The target was a bacterial YopX protein domain-containing protein.

Target sequence: MKPNKIVLRFINGNIWKGQTSDFFPNKHHFHIQQLNGEIVEVDINQLKAIFFVKDYSGNKNHIKRYNDTVTGAGRKVRVTFFDGECITGYTQGYSPDRQGFFVIPADMKGNNERIYVIRGSIISIEFCDILSGNAQVLDQASLPHIKRE

Starting binder sequence: MIAEIKKRIQKIIVVAEKVAAKQGPMGKEQFLMLIKAFKELKASGYSNADIIEEFFAIASDVNFLFPYVNIPEKKELADKIEGLKNYIEEKLRQ

This is the structural model for those sequences.
């Protein structure tokens, strides 16, 4: 038990694949055992995101999403990274004071079980569940305000 | 509201300690880190908004560990966390 299959996406564009047993959301460092067996310490602040995957070769082209029928997954979010990449999914907790947060991909059939998004790598986060699962939420990225009351 | 949130966090801590005690060494360490986070939140001087925000973040971290928990106390822990989420959501609507 314990090893998680992960794909690390670095801010500099590097991609590492391997497994980890000591990642935890509030820790600044963890180790990856890469596919060649090499164990390397990783600083969270070097990462764009951590993808927890079903297998390493994955379905990297899978992008099918449905917005209307998700229950219990948390608040729907759209996250835009510094490089313009955008992901849509669900989060049950976000705090701007923490180094990162989990997003469950909107497409549950994809290879990614969950994504740990590094706060320093995003330029905006938008919460969409104001419209009760309606996909017409507010592509008005005028403010990265995320608090819902 | 803060007093009730902290009271419920204490009940969550108690159940989380039961879960930790039944885990292997790595799982126990991870649950002890969560328990520490809940204890620090309970002891905090945070405002309503900050305590709520941090509670939801810690609760999200618990969900990271749930796939690795195969004991009856998992449901008890999940229920108490969900109960506090529901309490908070109801109070925010008022």
């Amino acid at each position: 038990m314990k090893p998680n299959k992960i794909v690390l996406r670095f801010i500099n564009g590097n991609i590492w694949k391997g497994q980890t047993s000591d990642f935890f959301p509030n820790k600044h460092h963890f180790h990856i055992q890469q596919l060649n067996g090499e164990i390397v310490e990783v600083d969270i602040n070097q990462l764009k995101a951590i993808f927890f995957v079903k297998d390493y070769s994955g379905n990297k082209n899978h992008i099918k999403r449905y917005n209307d029928t998700v229950t219990g997954a948390g608040r729907k979010v759209r996250v835009t990274f510094f490089d313009g990449e955008c992901i849509t999914g669900y989060t049950q907790g976000y705090s701007p004071d923490r180094q990162g947060f989990f997003v469950i991909p909107a497409d549950m059939k994809g290879n990614n079980e969950r994504i740990y998004v590094i706060r320093g790598s995003i330029i905006s986060i938008e919460f969409c569940d104001i419209l009760s699962g309606n996909a017409q939420v507010l592509d008005q990225a005028s403010l990265p305000h995320i608090k819902r009351e | 509201m803060i007093a009730e949130i902290k009271k419920r966090i204490q009940k969550i801590i108690v159940v989380a300690e039961k879960v930790a005690a039944k885990q292997g060494p790595m799982g126990k360490e991870q649950f002890l880190m969560l328990i520490k986070a809940f204890k620090e939140l309970k002891a905090s001087g945070y405002s309503n908004a900050d305590i709520i925000e941090e509670f939801f973040a810690i609760a999200s971290d618990v969900n990271f560990l749930f796939p690795y928990v195969n004991i009856p106390e998992k449901k008890e822990l999940a229920d108490k966390i969900e109960g506090l989420k529901n309490y908070i959501e109801e109070k925010l609507r008022q």

All structures and binding outcomes described here were computed rather than measured.

The first variant carried F64->N in helix 3 of the binder, and binding was expected to decrease relative to the starting design. Neither version could be placed reliably on the target, so contacts could not explain the result. Trading a large aromatic ring for a small polar amide may have removed useful hydrophobic surface. The starting design remained the incumbent, the best design so far.

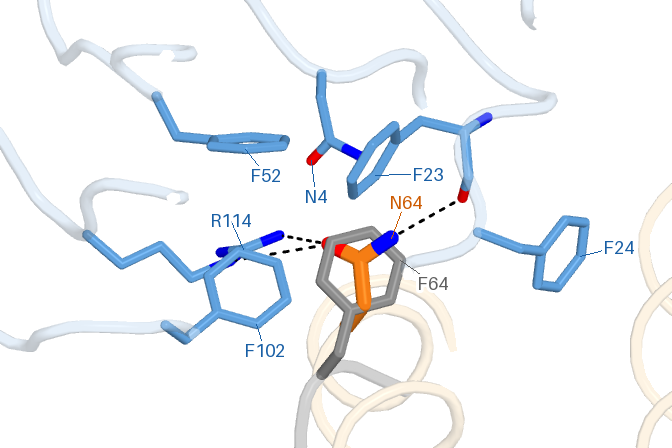
F64->N near target residues F23, F24, F52 and F102, with the old side chain gray, the new one orange and the target's residues blue. Dashes in these pictures mark polar contacts in a single prediction; the text follows the consensus of the predictions, so the two can differ.

The variant combining G27->V and A37->Q, both in helix 2, was predicted to engage the target more strongly than the incumbent did. The binder now took up a defined position, with its Q37 hydrogen bonded to target R98, while its V27 found no consistent partner. Glutamine offers an amide oxygen that can accept a bond from arginine, which alanine's methyl group cannot, but neither change was tested alone. Both were carried forward.

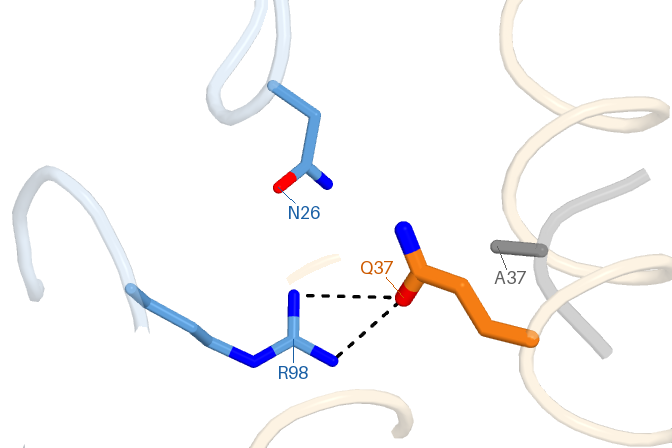
A37->Q beside target residues N26 and R98.

Modelling indicated that Y68->T, in helix 3, weakened the interface. The tyrosine had rested against target M1 and F24 and hydrogen bonded to target N4, whereas threonine kept only the M1 contact. The shorter side chain probably could not span this patch, and the change was dropped.

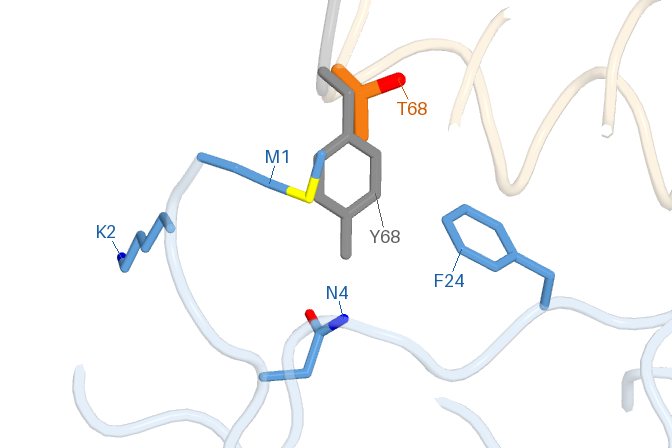
Y68->T with target residues M1, K2, N4 and F24.

With F64->W in helix 3 and E89->R in helix 4, binding was expected to stay about level with the incumbent. Binder F64 had nestled among target F23, F24, P25, F52, F102 and R114, a largely aromatic pocket. Tryptophan kept those neighbours and added a hydrogen bond to the backbone of F23, so the pocket apparently had room for a larger ring. Binder position 89 made no lasting contact with either charge. Neither change was kept.

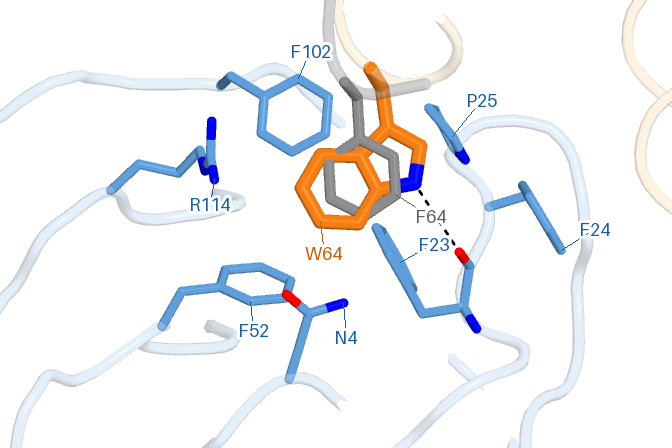
F64->W among target residues F23, F24, P25, F52, F102 and R114.

The Q30->T variant, altered in helix 2, engaged the target less strongly in the prediction than the incumbent did. Both side chains lay against target F24, and binder V27 even gained a contact with that ring, so the contacts did not explain the loss. Threonine branches close to the backbone and generally suits a helix less well than glutamine, which may have mattered. The binder kept Q30.

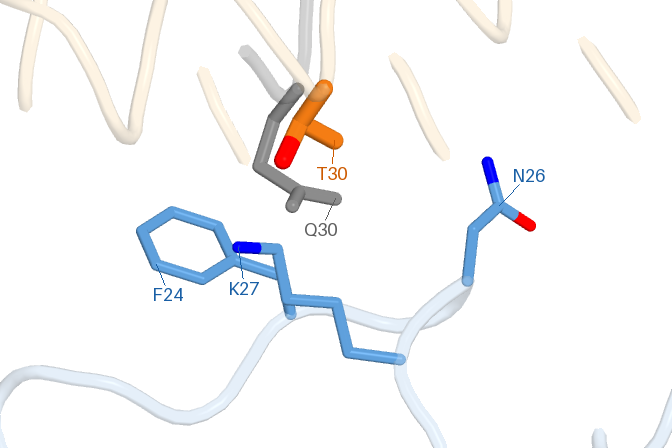
Q30->T next to target residues F24, N26 and K27.

According to the model, Y68->F weakened the interface. Phenylalanine is tyrosine without the hydroxyl, and it lost both the hydrogen bond to target N4 and the contact with target F24, leaving only target M1. Threonine had lost the same interactions, so a ring alone did not seem to be enough here. The hydroxyl probably tethered the ring where it could also reach F24. Y68 stayed in the binder.

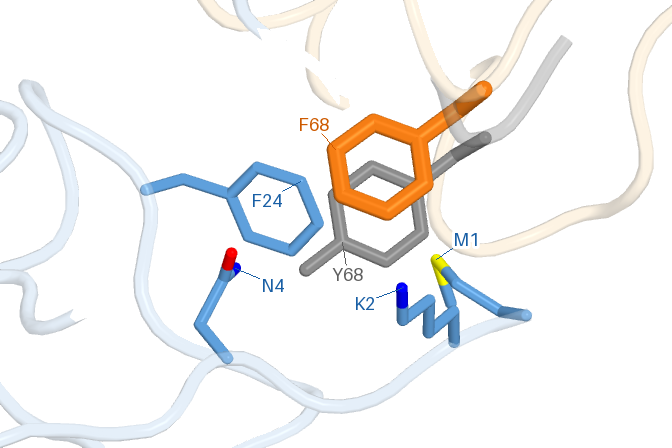
Y68->F with target residues M1, K2, N4 and F24.

With P67->Q in helix 3, binding was expected to increase greatly relative to the incumbent. Proline had made no consistent contact, and glutamine only grazed target N4. Elsewhere, binder E54 no longer sat close to the similarly charged target D97. So faint a new contact seemed unlikely to account for so large a gain. A plausible reason lay in the backbone: proline lacks the amide hydrogen used in helical bonding, and a residue better suited to a helix may have helped the binder seat its nearby F64 and Y68. This variant became the incumbent.

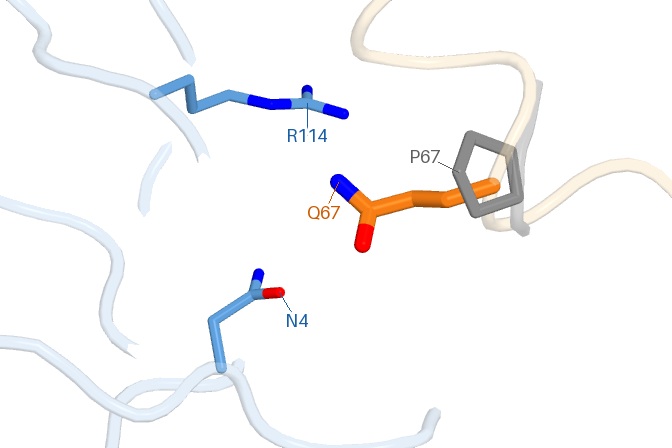
P67->Q with target residues N4 and R114.

The variant pairing Q30->F in helix 2 with L65->F in helix 3 was predicted to engage the target far less strongly than the incumbent did. Both positions touched target F24 before and after, but their neighbours suffered. Binder F64 lost its own contact with F24, and binder Y68 lost both target M1 and the bond to target N4. A new contact from binder M33 to target K27 and a hydrogen bond from binder Q67 to target R114 did not compensate. The extra bulk around F24 may have displaced the rings already there, although the loss could not be assigned to either change alone. Both were dropped.

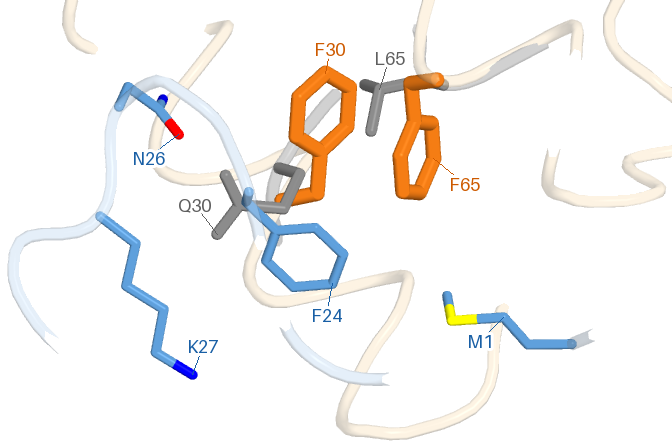
Q30->F and L65->F around target residues M1, F24, N26 and K27.

In the model, I58->Y in helix 3 left the interface about as strong as before. Like isoleucine, tyrosine merely brushed target R98. That arginine lost its hydrogen bond with binder Q37 and its salt bridge with binder E54, which again lay near target D97, while binder K85 gained a hydrogen bond to target Q92. These shifts may have offset one another, or these polar contacts may individually have counted for little. The incumbent kept I58.

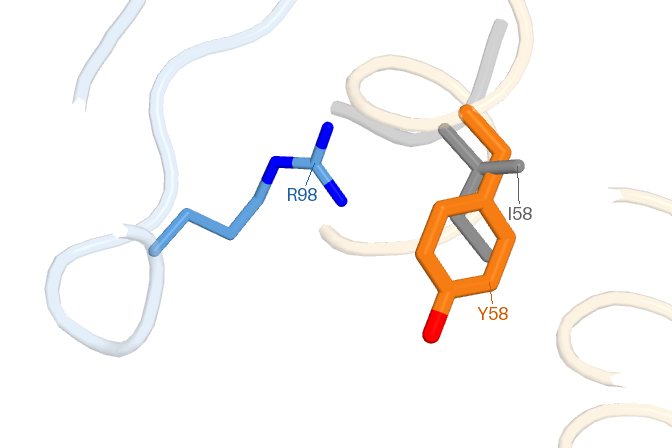
I58->Y beside target residue R98.

Once F56->Y and F64->N were combined in helix 3, binding was expected to fall far below that of the incumbent. Binder F56 had leaned on target Q92 and binder F64 had filled the aromatic pocket, but the variant had no dependable placement on the target. Asparagine at 64 had already been unfavourable by itself in the starting design, which made it the likelier cause, as a small amide is a poor match for a wall of phenylalanines. The effect of F56->Y remained unknown, and neither change was retained.

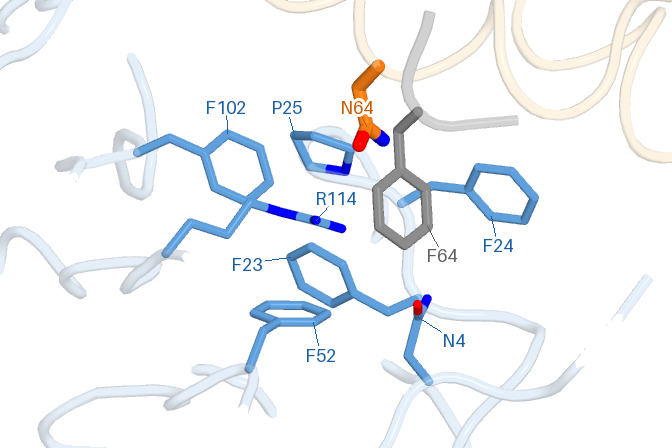
F64->N among target residues F23, F24, P25, F52, F102 and R114.

The variant with F64->I and L65->M engaged the target much less strongly in the prediction than the incumbent did. The incumbent's F64 had occupied the pocket, with its L65 against target F24, whereas the new pair left the binder's position too uncertain for contacts to be read. Both replacements were hydrophobic, so that property alone did not suffice. Isoleucine may have lacked the reach and flat face that the pocket favoured, though the methionine could also have contributed. Both changes were set aside.

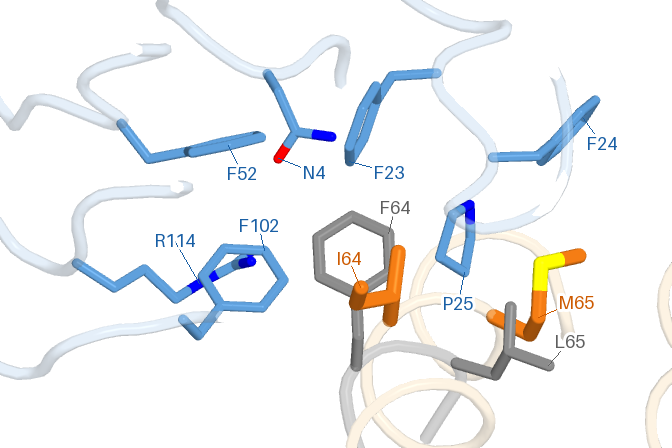
F64->I and L65->M near target residues F23, F24, P25, F52 and F102.

Modelling showed Q67->T weakening the interface. Threonine formed a hydrogen bond to target N4, which glutamine had only skimmed. Binder Y68 also gained a contact with target S21 and a bond to the backbone of target F23, and binder K85 bonded to target Q92. Against that, binder E53 came away from target S95 and binder F64 from target F24. Extra hydrogen bonds thus did not guarantee a better design. Threonine, like proline, is a poorer helix former than glutamine and may have shifted the seating of helix 3. Q67 was retained.

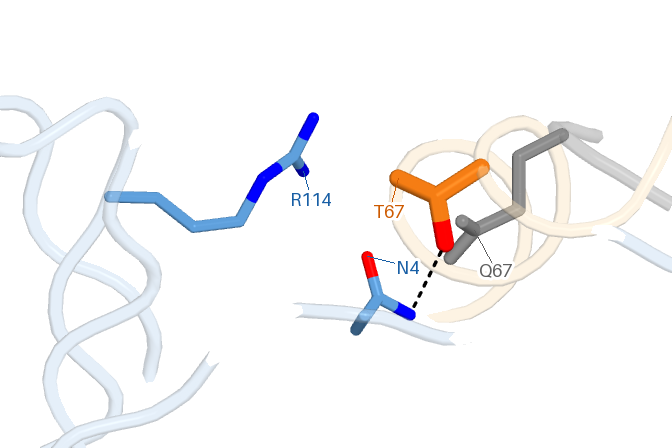
Q67->T with target residues N4 and R114.

With M26->E in helix 2 and F64->Y in helix 3, binding was expected to remain roughly level with the incumbent. Methionine had touched target M1, D22 and F24. Glutamate kept F24 and formed a salt bridge with target K27, but brought its negative charge close to that of D22. Tyrosine at 64 held the pocket contacts except target R114, and hydrogen bonded to target N4 and the backbone of target F23. The pocket again seemed to accept another aromatic ring, although a gain at one position could have masked a loss at the other. The incumbent was unchanged.

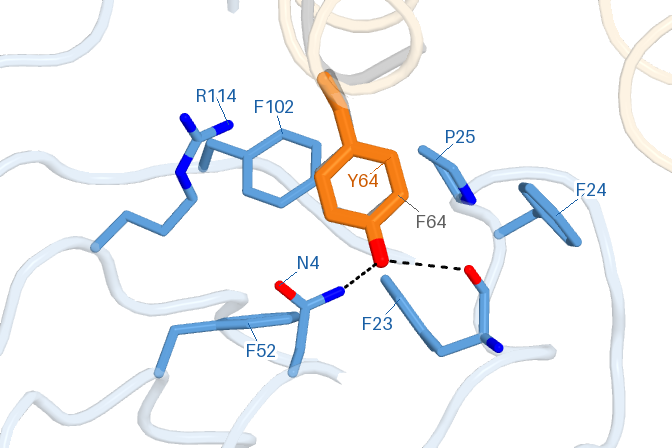
F64->Y among target residues N4, F23, F24, P25, F52 and F102.

The variant carrying D50->A and Y68->L, both in helix 3, was computed to engage the target far less strongly than the incumbent did. Neither aspartate nor alanine at 50 had a regular partner. Leucine at 68 still met target F24 but lost target M1 and the bond to target N4. Binder F64 also parted from F24, and binder E53 from target S95. Binder V69 took up a contact with M1 and binder N63 bonded to target Q92, without rescuing the design. The earlier results at 68 pointed to the missing tyrosine, though a share for D50->A could not be excluded. Both changes were discarded.

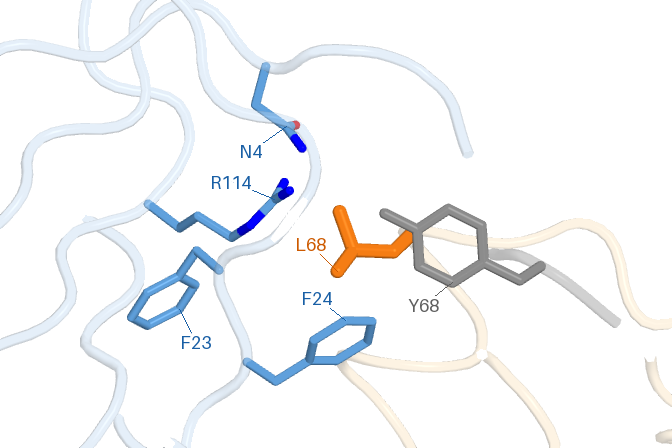
Y68->L near target residues N4, F23, F24 and R114, with the old binder laid onto the new pose.

The model indicated that D50->K strengthened the interface. Where aspartate had made no lasting contact, lysine formed a salt bridge with target D97. Its long, positively charged side chain suited this acidic loop residue, which faced a stretch of the binder already carrying E53 and E54. Binder E54 came close to D97 again, but the lysine may have eased that repulsion. The change was carried forward into a new incumbent.

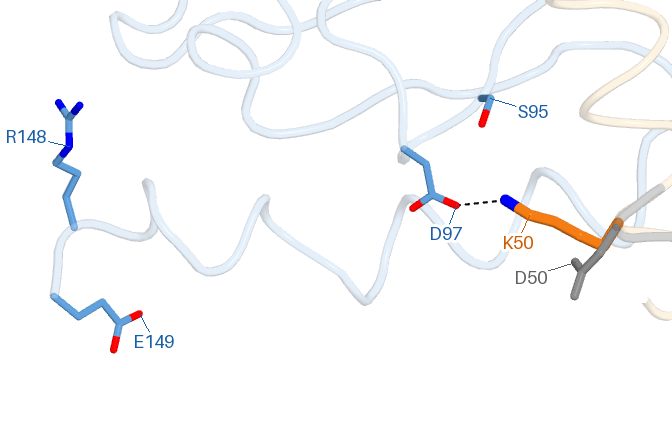
D50->K with target residues S95, D97, R148 and E149.

With L34->V in helix 2 and F64->W in helix 3, binding was expected to stay about level with the incumbent. Leucine and valine alike made only glancing contact with target N26, which binder M33 now also touched. Tryptophan kept the pocket contacts, reached target N4 and again bonded to the backbone of target F23. As before, a variant with the larger ring showed no clear advantage, and neither change was adopted.

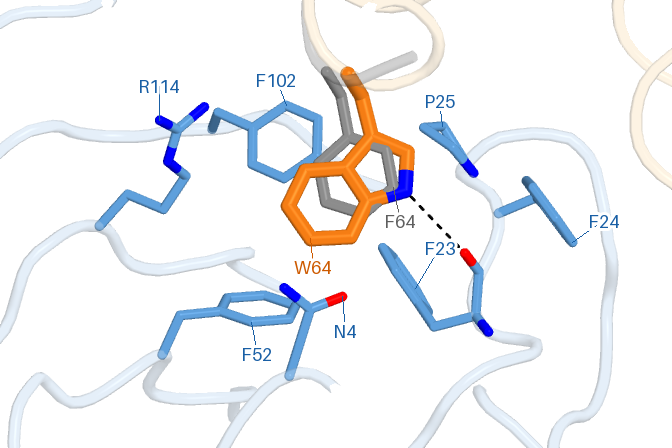
F64->W among target residues N4, F23, F24, P25, F52, F102 and R114.

The best design overall carried G27->V, A37->Q, D50->K and P67->Q. It was predicted to bind far better than the starting design, and its interface was modelled with confidence.

Final binder sequence: MIAEIKKRIQKIIVVAEKVAAKQGPMVKEQFLMLIKQFKELKASGYSNAKIIEEFFAIASDVNFLFQYVNIPEKKELADKIEGLKNYIEEKLRQ

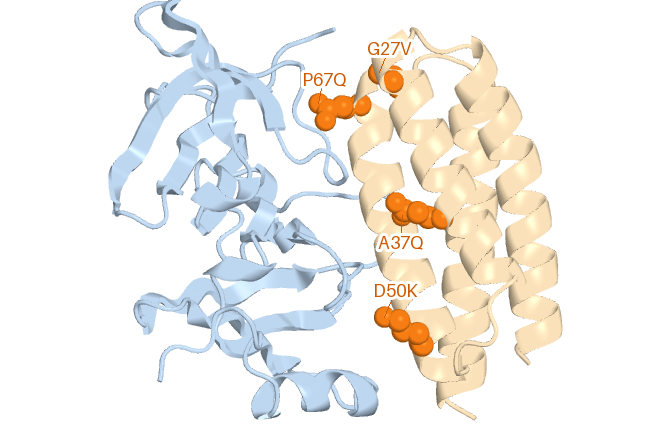
The whole final complex, with the target pale blue, the binder pale orange and the side chains that differ from the start shown as orange spheres.

The predictions favoured a binder anchored by aromatic side chains on helix 3. Position 64 called for a ring in the pocket formed by target F23, F24, P25, F52, F102 and R114: phenylalanine served, and variants with tryptophan or tyrosine did about as well. Position 68 was stricter, with only tyrosine among the residues tried joining target M1, F24 and N4. Between them, glutamine at 67 was preferred to proline or threonine, and in the final design it too hydrogen bonded to N4. Binder M26, Q30 and L65 surrounded target F24 with side chains of moderate size, while binder V27 touched target M1.

At the target's S95, D97 and R98 loop, the predictions favoured complementary polar residues: lysine at binder position 50 for D97, with binder Q37, E54 and D61 gathered around R98. They disfavoured variants that removed the ring at 64, replaced the tyrosine at 68, put proline at 67 or threonine at 30 or 67, or crowded target F24 with phenylalanines at both 30 and 65.